A lone arginine stands out among the tyrosines, aliphatic side chains and acids of this site on the target, a Mu transposase domain-containing protein from Dubosiella newyorkensis. The binder is a nanobody, numbered sequentially rather than by an antibody scheme. All structures and outcomes are computed predictions, and experiments might show something different.

Target sequence: MEKEKDFLQALPDAQVRNLYRIPTLSVKVDPQCMISYKGNKYSVDPRHLGKKLDLQAYEGYLYLYDNTELAAVHAIADKKWNYQEEHYTALTVYALKDDSEEIRQLAKKNLKTIGDLYDERNDDQ

Starting nanobody: QVQLVESGGGLVQAEGSLRLSCLVSGDVPSPYVMGWYRQAPGKQREFVARIRPGGSTNYADSVRGRFTISKDNSKKTLYLQMGSLQPEDTAVYYCRLQSSGSYWGQGTQVTVSS

Here is the predicted structure of the unmutated complex.
């Protein structure tokens, strides 16, 4: 039932993707729950850790699929590190095995700090 | 915690029109795909229409040319304009938002009488 409900949202099989002539890349989720596209990193949820995802880029967005399931959508960006807050929060909760509001707020604060530091480095480069 | 609230369903005569709305409440900080699905009694839920963050749309063959999906980002609202309605369009219509997971509305009943 659930997979049939998601069929039209997900790019379900190679025949459908090939019919649309949208290039599909196979990308691996690294240990920090990131994938690489054209030299830049984009986050996914930790449930995809260590998996290969199908990546399609069109209309300025990346679409990442775990088989038939949409795993993430990102705007294509010029910056090296592209986190979504929910992915980083989930990774922190997963790593610390603590799903409290305090840990979630710590993750959000750390993500902001990381973003600020990379912005300063890019300005120097 | 994203919530989707549909409205605009009701009873309409064949060849009539309805506009469904789906209000997105809560923060959705990432790009997302939105769509409409429907389920008639005794049938599986089926895709109706989809709109992507880049603006592209898809429609089921059974509704192409009669239905139009759109969204108003300032109002955080997804629309389905339904025209030339027929009795076979009778169903519960569901709004869906998809990002890292999937969120569904509670549904709104559309009934098309002959």
């Amino acid at each position: 039932m659930e997979k049939e409900k998601d069929f039209l949202q997900a790019l379900p099989d190679a025949q459908v993707r090939n019919l649309y002539r949208i290039p599909t890349l196979s990308v691996k989720v690294d240990p920090q729950c990131m994938i690489s596209y054209k030299g830049n990193k984009y986050s996914v949820d930790p449930r995809h850790l260590g998996k290969k995802l199908d990546l399609q880029a069109y209309e300025g967005y990346l679409y990442l699929y775990d088989n038939t399931e949409l795993a993430a959508v990102h705007a294509i960006a010029d910056k090296k590190w592209n986190y979504q807050e929910e992915h980083y929060t989930a990774l922190t909760v997963y790593a610390l095995k603590d799903d409290s509001e305090e840990i979630r707020q710590l993750a959000k604060k750390n993500l902001k700090t990381i973003g600020d530091l990379y912005d300063e480095r890019n300005d120097d480069q | 915690q994203v919530q989707l609230v549909e409205s605009g369903g009701g009873l309409v005569q064949a060849e009539g029109s309805l506009r469904l709305s789906c209000l997105v409440s809560g923060d959705v900080p990432s790009p997302y795909v939105m769509g409409w699905y429907r389920q008639a009694p005794g049938k599986q839920r089926e895709f109706v229409a989809r709109i992507r963050p880049g603006g592209s749309t898809n429609y089921a063959d059974s509704v192409r040319g009669r239905f139009t999906i759109s969204k108003d980002n300032s109002k955080k609202t997804l629309y389905l304009q339904m025209g030339s309605l027929q009795p076979e369009d009778t169903a519960v219509y569901y709004c869906r938002l998809q990002s890292s997971g999937s969120y569904w509305g509670q549904g709104t009943q559309v009934t098309v009488s002959s």

Each variant mutates the baseline, the best nanobody so far, and is compared with it.

V33S/R50I/S100V changes Val33, which rests on target Tyr63 and Leu70, and Arg50, which has no steady partner. It also replaces Ser100, which hydrogen-bonds to target His87 and, through its backbone, Arg47. The calculation strongly disfavors the variant and finds no reliable pose. Lost packing or hydrogen bonding could be responsible.

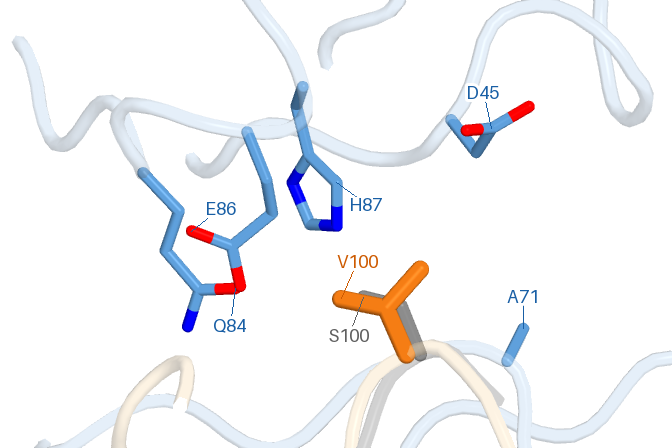
S100V overlaid on the baseline pose near target Glu86 and His87, with the old side chain gray, the new one orange and target residues blue. Throughout, dashed lines are the polar contacts of just the one model drawn; the discussion ignores those that don't recur across predictions.

P31E/G54Y replaces CDR1 Pro31, which lies against target Tyr61, Val73 and His74, and CDR2 Gly54, which grazes target Glu59 and Tyr61. Predicted binding is essentially unchanged, and the baseline stays. In a shifted pose, Glu31 loses His74 while Tyr54 packs against Glu59 and Tyr61. Binder Ser30 and Ser100 gain hydrogen bonds to target Glu86 and Ala71, respectively, so gains and losses may cancel.

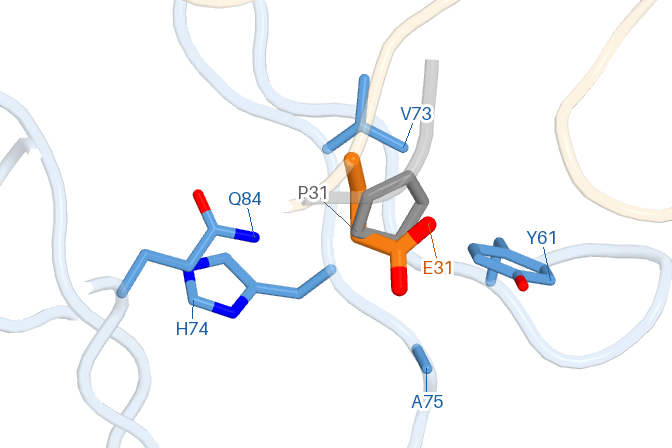
P31E beside target Tyr61, Val73 and His74.

In P53R/S56N, the original Pro53 sits on target Tyr61 and Ser56 hydrogen-bonds to target Glu59. By the model, this variant is much less likely to bind. It cannot be placed with confidence, perhaps because arginine is too large for the proline's spot.

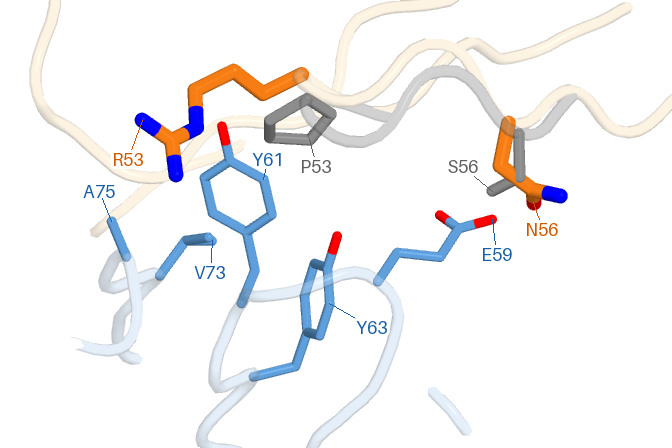
P53R/S56N overlaid on the baseline pose near target Glu59, Tyr61 and Tyr63.

P31N/P53R/G54L alters both prolines that lean on target Tyr61, along with the glycine that skims it. The combination is heavily disfavored, with no dependable pose. Prolines supply nonpolar surface and stiffen loops, and either property may be missed.

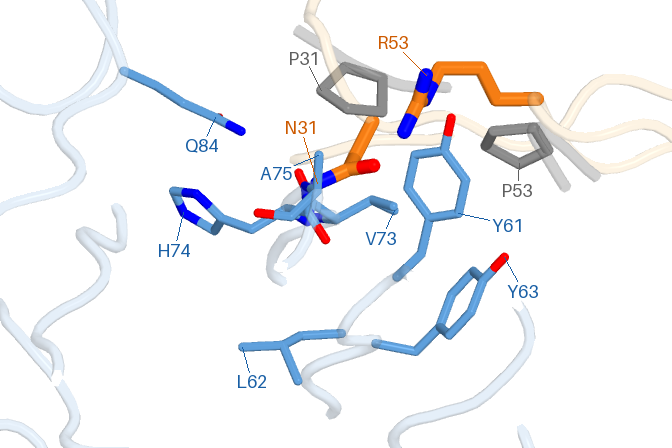
P31N/P53R overlaid on the baseline pose near target Tyr61, Val73 and His74.

P31Q/V33S changes the CDR1 residues covering target Tyr61, Tyr63, Leu70, Val73 and His74. Binding becomes far less likely in the model, and the placement is uncertain. Polar side chains probably suit this largely nonpolar strand surface poorly. Since Glu31 is tolerated alongside Tyr54, suspicion falls on V33S, though no variant isolates it.

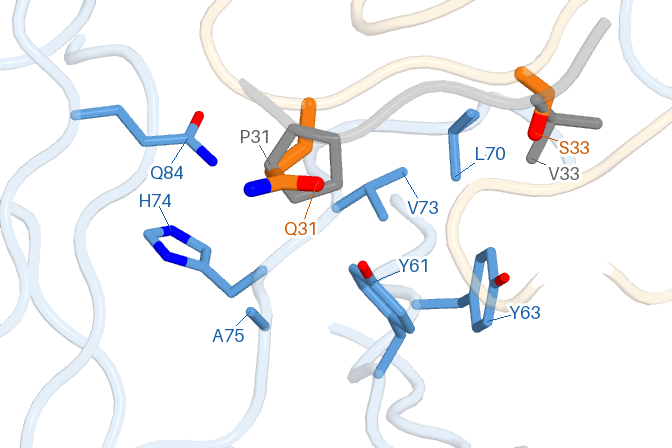
P31Q/V33S with target Tyr61, Tyr63, Leu70 and Val73.

P53I/S56N returns to the binder's contacts with target Tyr61 and Glu59. The calculation disfavors it and yields no convincing pose. Branched isoleucine may crowd the tyrosine, or asparagine may fail to reproduce the serine's hydrogen bond.

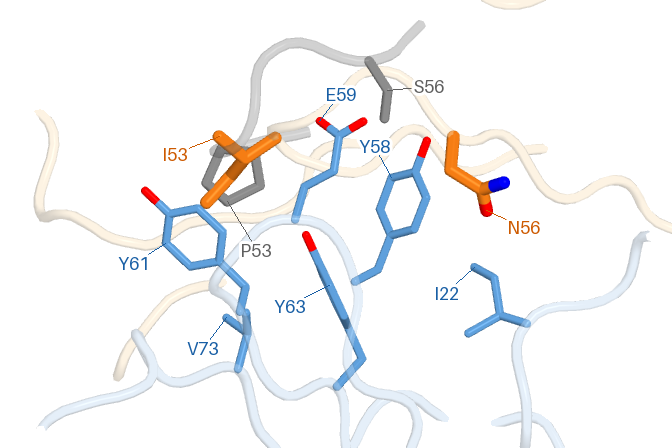
P53I/S56N with target Glu59, Tyr61 and Tyr63.

P53A/Y59S/G101Y replaces the proline on target Tyr61, plus Tyr59 and Gly101, neither of which has a steady contact. This variant is more likely to bind, by the model, and becomes the baseline. The pose shifts, with Ala53 still on Tyr61 and its backbone hydrogen-bonding to target Tyr63. In CDR3, Tyr101 lies against target Arg47 and hydrogen-bonds to it and to Asp45. Either site could explain the gain: alanine frees a backbone NH that proline lacks, while tyrosine offers arginine a flat ring and a polar tip.

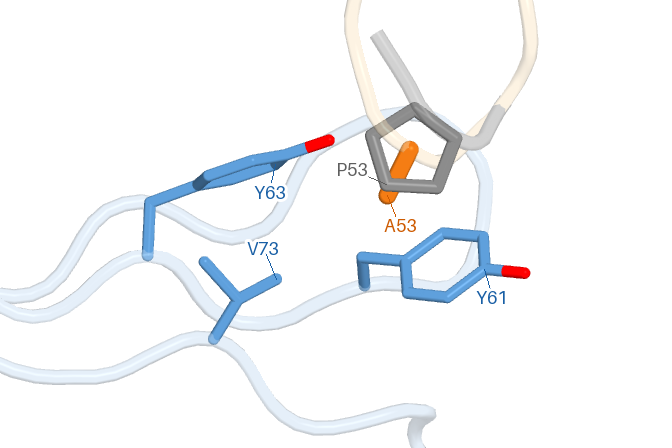
P53A beside target Tyr61, Tyr63 and Val73.

S30N/P31S/Y101E alters Ser30, which touches target Gln84, Pro31 on the target's strands, and Tyr101 at target Asp45 and Arg47. The calculation comes out strongly against it, leaving the pose unresolved. Glutamate might pair with Arg47, but it lacks the ring and could repel Asp45; losing the proline may also matter.

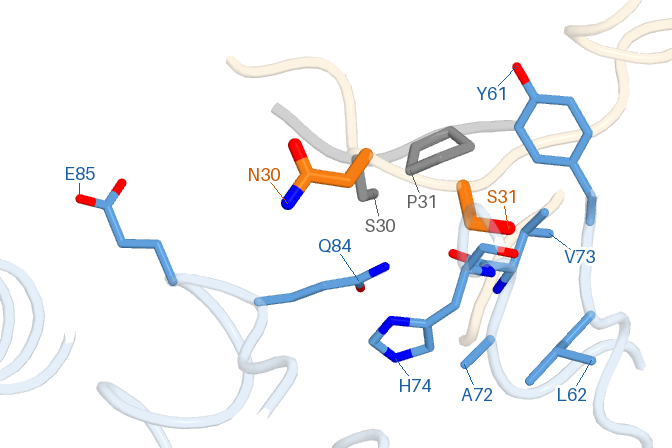
S30N/P31S overlaid on the baseline pose near target Tyr61, His74 and Gln84.

P31D/G54S/Y101H changes the same proline and tyrosine, together with Gly54, now brushing target Glu59, Tyr61 and Tyr63. Modelled binding is much less likely, and no trustworthy pose emerges. Aspartate may be costly to bury against target Val73, and histidine may not reach the tyrosine's partners.

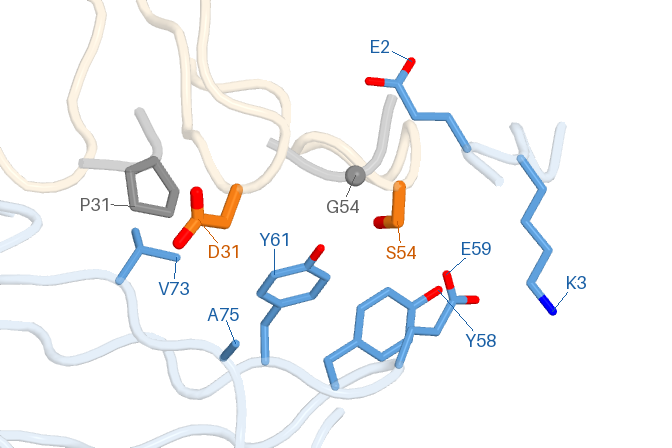
P31D/G54S with target Glu59, Tyr61 and Val73.

S100D/Y101I replaces the CDR3 pair that hydrogen-bonds to target Asp45, Arg47 and His87. It is sharply disfavored by the calculation and has no settled placement. Isoleucine's side chain cannot hydrogen-bond, and aspartate brings negative charge near the target's acids, so both are plausible causes.

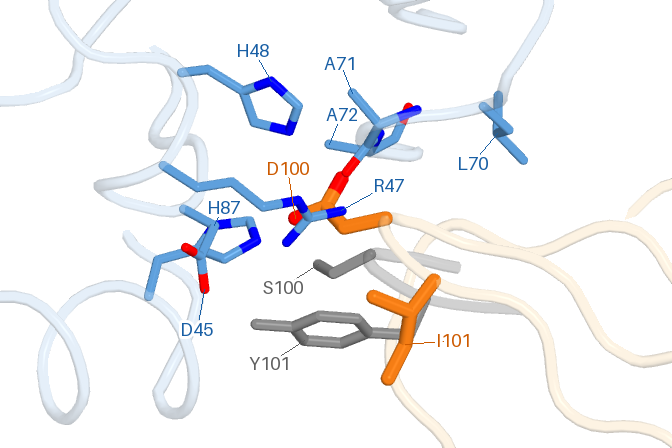
S100D/Y101I overlaid on the baseline pose near target Asp45, Arg47 and His87.

G54L/S56G changes the lightly engaged Gly54 and also Ser56, which rests on target Tyr58 and hydrogen-bonds to Glu59. The model finds binding far less likely and cannot place the nanobody reliably. Losing the serine hydroxyl is a reasonable explanation. Bulk at position 54 is a less certain one, given the earlier tolerance of tyrosine.

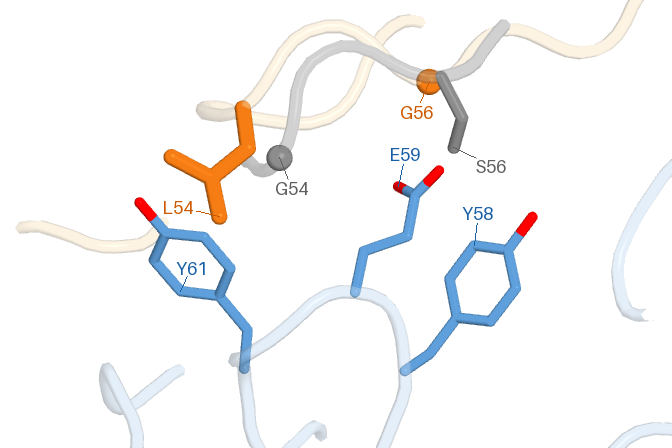
G54L/S56G overlaid on the baseline pose near target Tyr58, Glu59 and Tyr61.

Q98E/S99R mutates Gln98, which lies on target Leu70, and Ser99, which only skims target Leu70, Ala71 and Ala72. The calculation strongly favors the pair, and both mutations enter the baseline. Glu98 keeps the Leu70 contact as the pose shifts. Arg99 forms a salt bridge with target Glu86 and both packs against and hydrogen-bonds to target Gln84, which binder Ser30 releases. The arginine's reach and charge probably help, although its effect is not separated from that of Glu98.

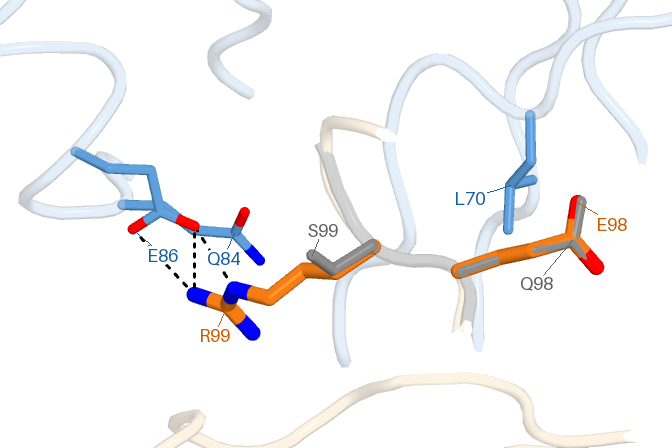
Q98E/S99R near target Leu70, Gln84 and Glu86, with the previous binder overlaid on the new pose.

R99Y/S100N replaces that arginine and Ser100, now hydrogen-bonded to target Arg47, Glu86 and His87. The variant is much less likely to bind, by the model. In the altered pose, these positions make only backbone hydrogen bonds, Tyr99 to target Ala72 and Asn100 to Arg47. The missing salt bridge and side-chain hydrogen bonds likely account for the drop.

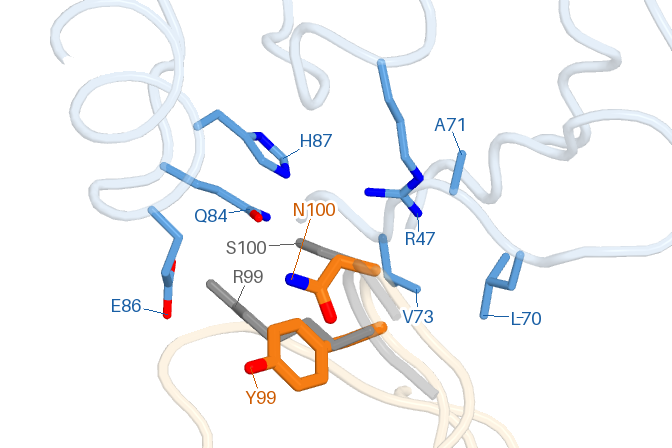
R99Y/S100N with target Arg47, Gln84, Glu86 and His87.

R52T/S59Y/R99S changes Arg52, which lies across target Leu19, Tyr58 and Tyr63, the unengaged Ser59, and Arg99 at target Gln84 and Glu86. It is strongly disfavored, with no clear pose. Positions 59 and 99 merely regain their starting residues, which suggests that shortening Arg52 adds to the cost of the lost salt bridge.

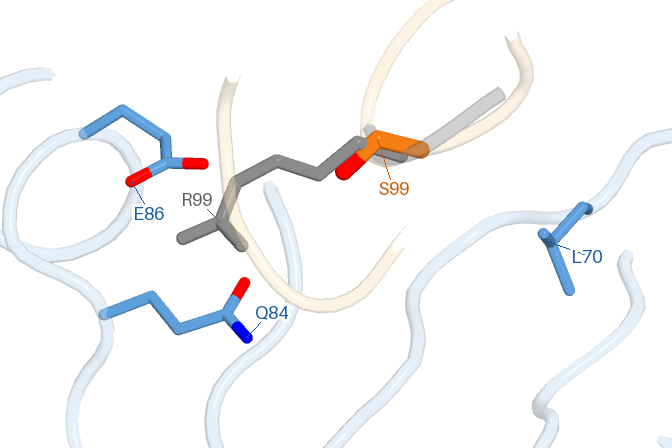
R99S overlaid on the baseline pose near target Leu70, Gln84 and Glu86.

S56T/S102D alters the serine bonded to target Glu59 and another that grazes target Glu4. By the model, binding is less likely. The pose moves, with Thr56 keeping the hydrogen bond and adding packing against target Tyr58, while Asp102 has no steady partner. These contacts do not explain the decline, though repulsion from Glu4 is possible.

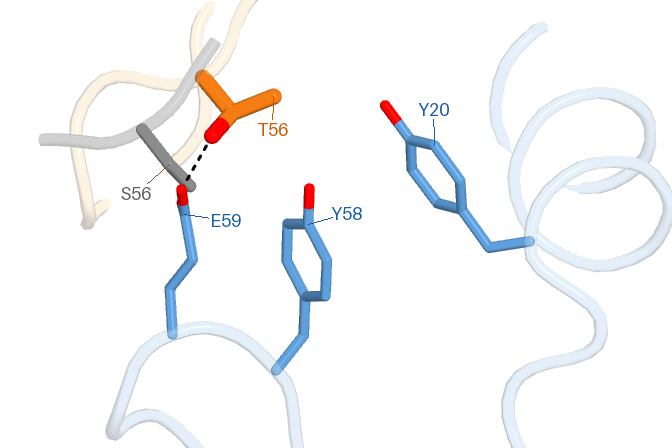
S56T beside target Tyr20, Tyr58 and Glu59.

S59N/Y103E changes Ser59 and Tyr103, neither in steady contact with the target. The calculation is indifferent, and the baseline is kept. Asn59 just reaches target Gln15, Glu103 stays unengaged, and binder Tyr101 gains packing against target Asp45. Both mutated positions seem peripheral.

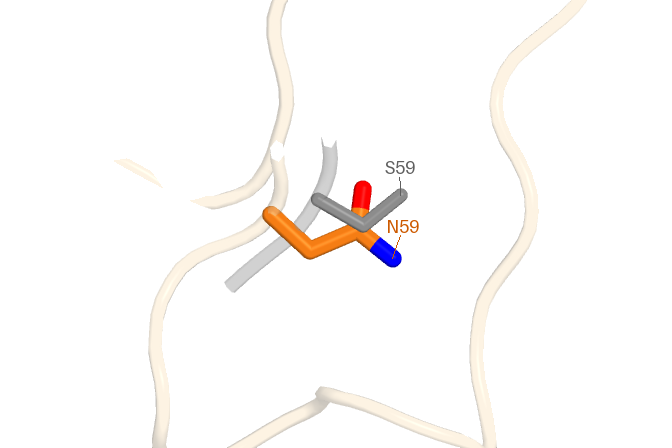
S59N, with no target residue close enough to draw.

The best design overall carries P53A/Y59S/Q98E/S99R/G101Y. By the model, it is far more likely to bind than the starting nanobody, and its interface is predicted with confidence.

Final nanobody: QVQLVESGGGLVQAEGSLRLSCLVSGDVPSPYVMGWYRQAPGKQREFVARIRAGGSTNSADSVRGRFTISKDNSKKTLYLQMGSLQPEDTAVYYCRLERSYSYWGQGTQVTVSS

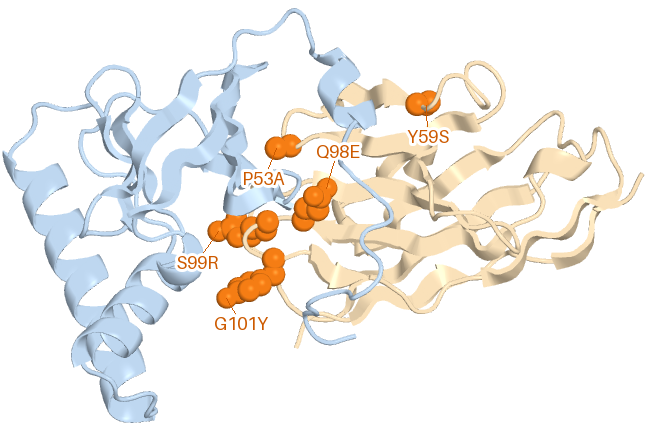
The final complex, with the target pale blue, the binder pale orange and side chains that differ from the start as orange spheres.

The predictions favor a binder that covers the target's strands with compact nonpolar side chains: Pro31 on Tyr61, Val73 and His74, Val33 on Tyr63 and Leu70, and Ala53 on Tyr61 with a backbone bond to Tyr63. Alongside them, the binder's long Arg52 spans target Leu19, Tyr58 and Tyr63, and Ser56 offers a small hydroxyl to target Glu59.

In CDR3, they favor Glu98 against target Leu70, a long cationic Arg99 reaching target Gln84 and Glu86, a small hydrogen-bonding Ser100 at target Glu86 and His87, and an aromatic Tyr101 on target Arg47. They argue against bulk at binder position 53, serine at 33, shortening either contacting arginine, and replacing Ser56, Ser100 or Tyr101. Because every variant combines mutations, these preferences for single positions remain inferences.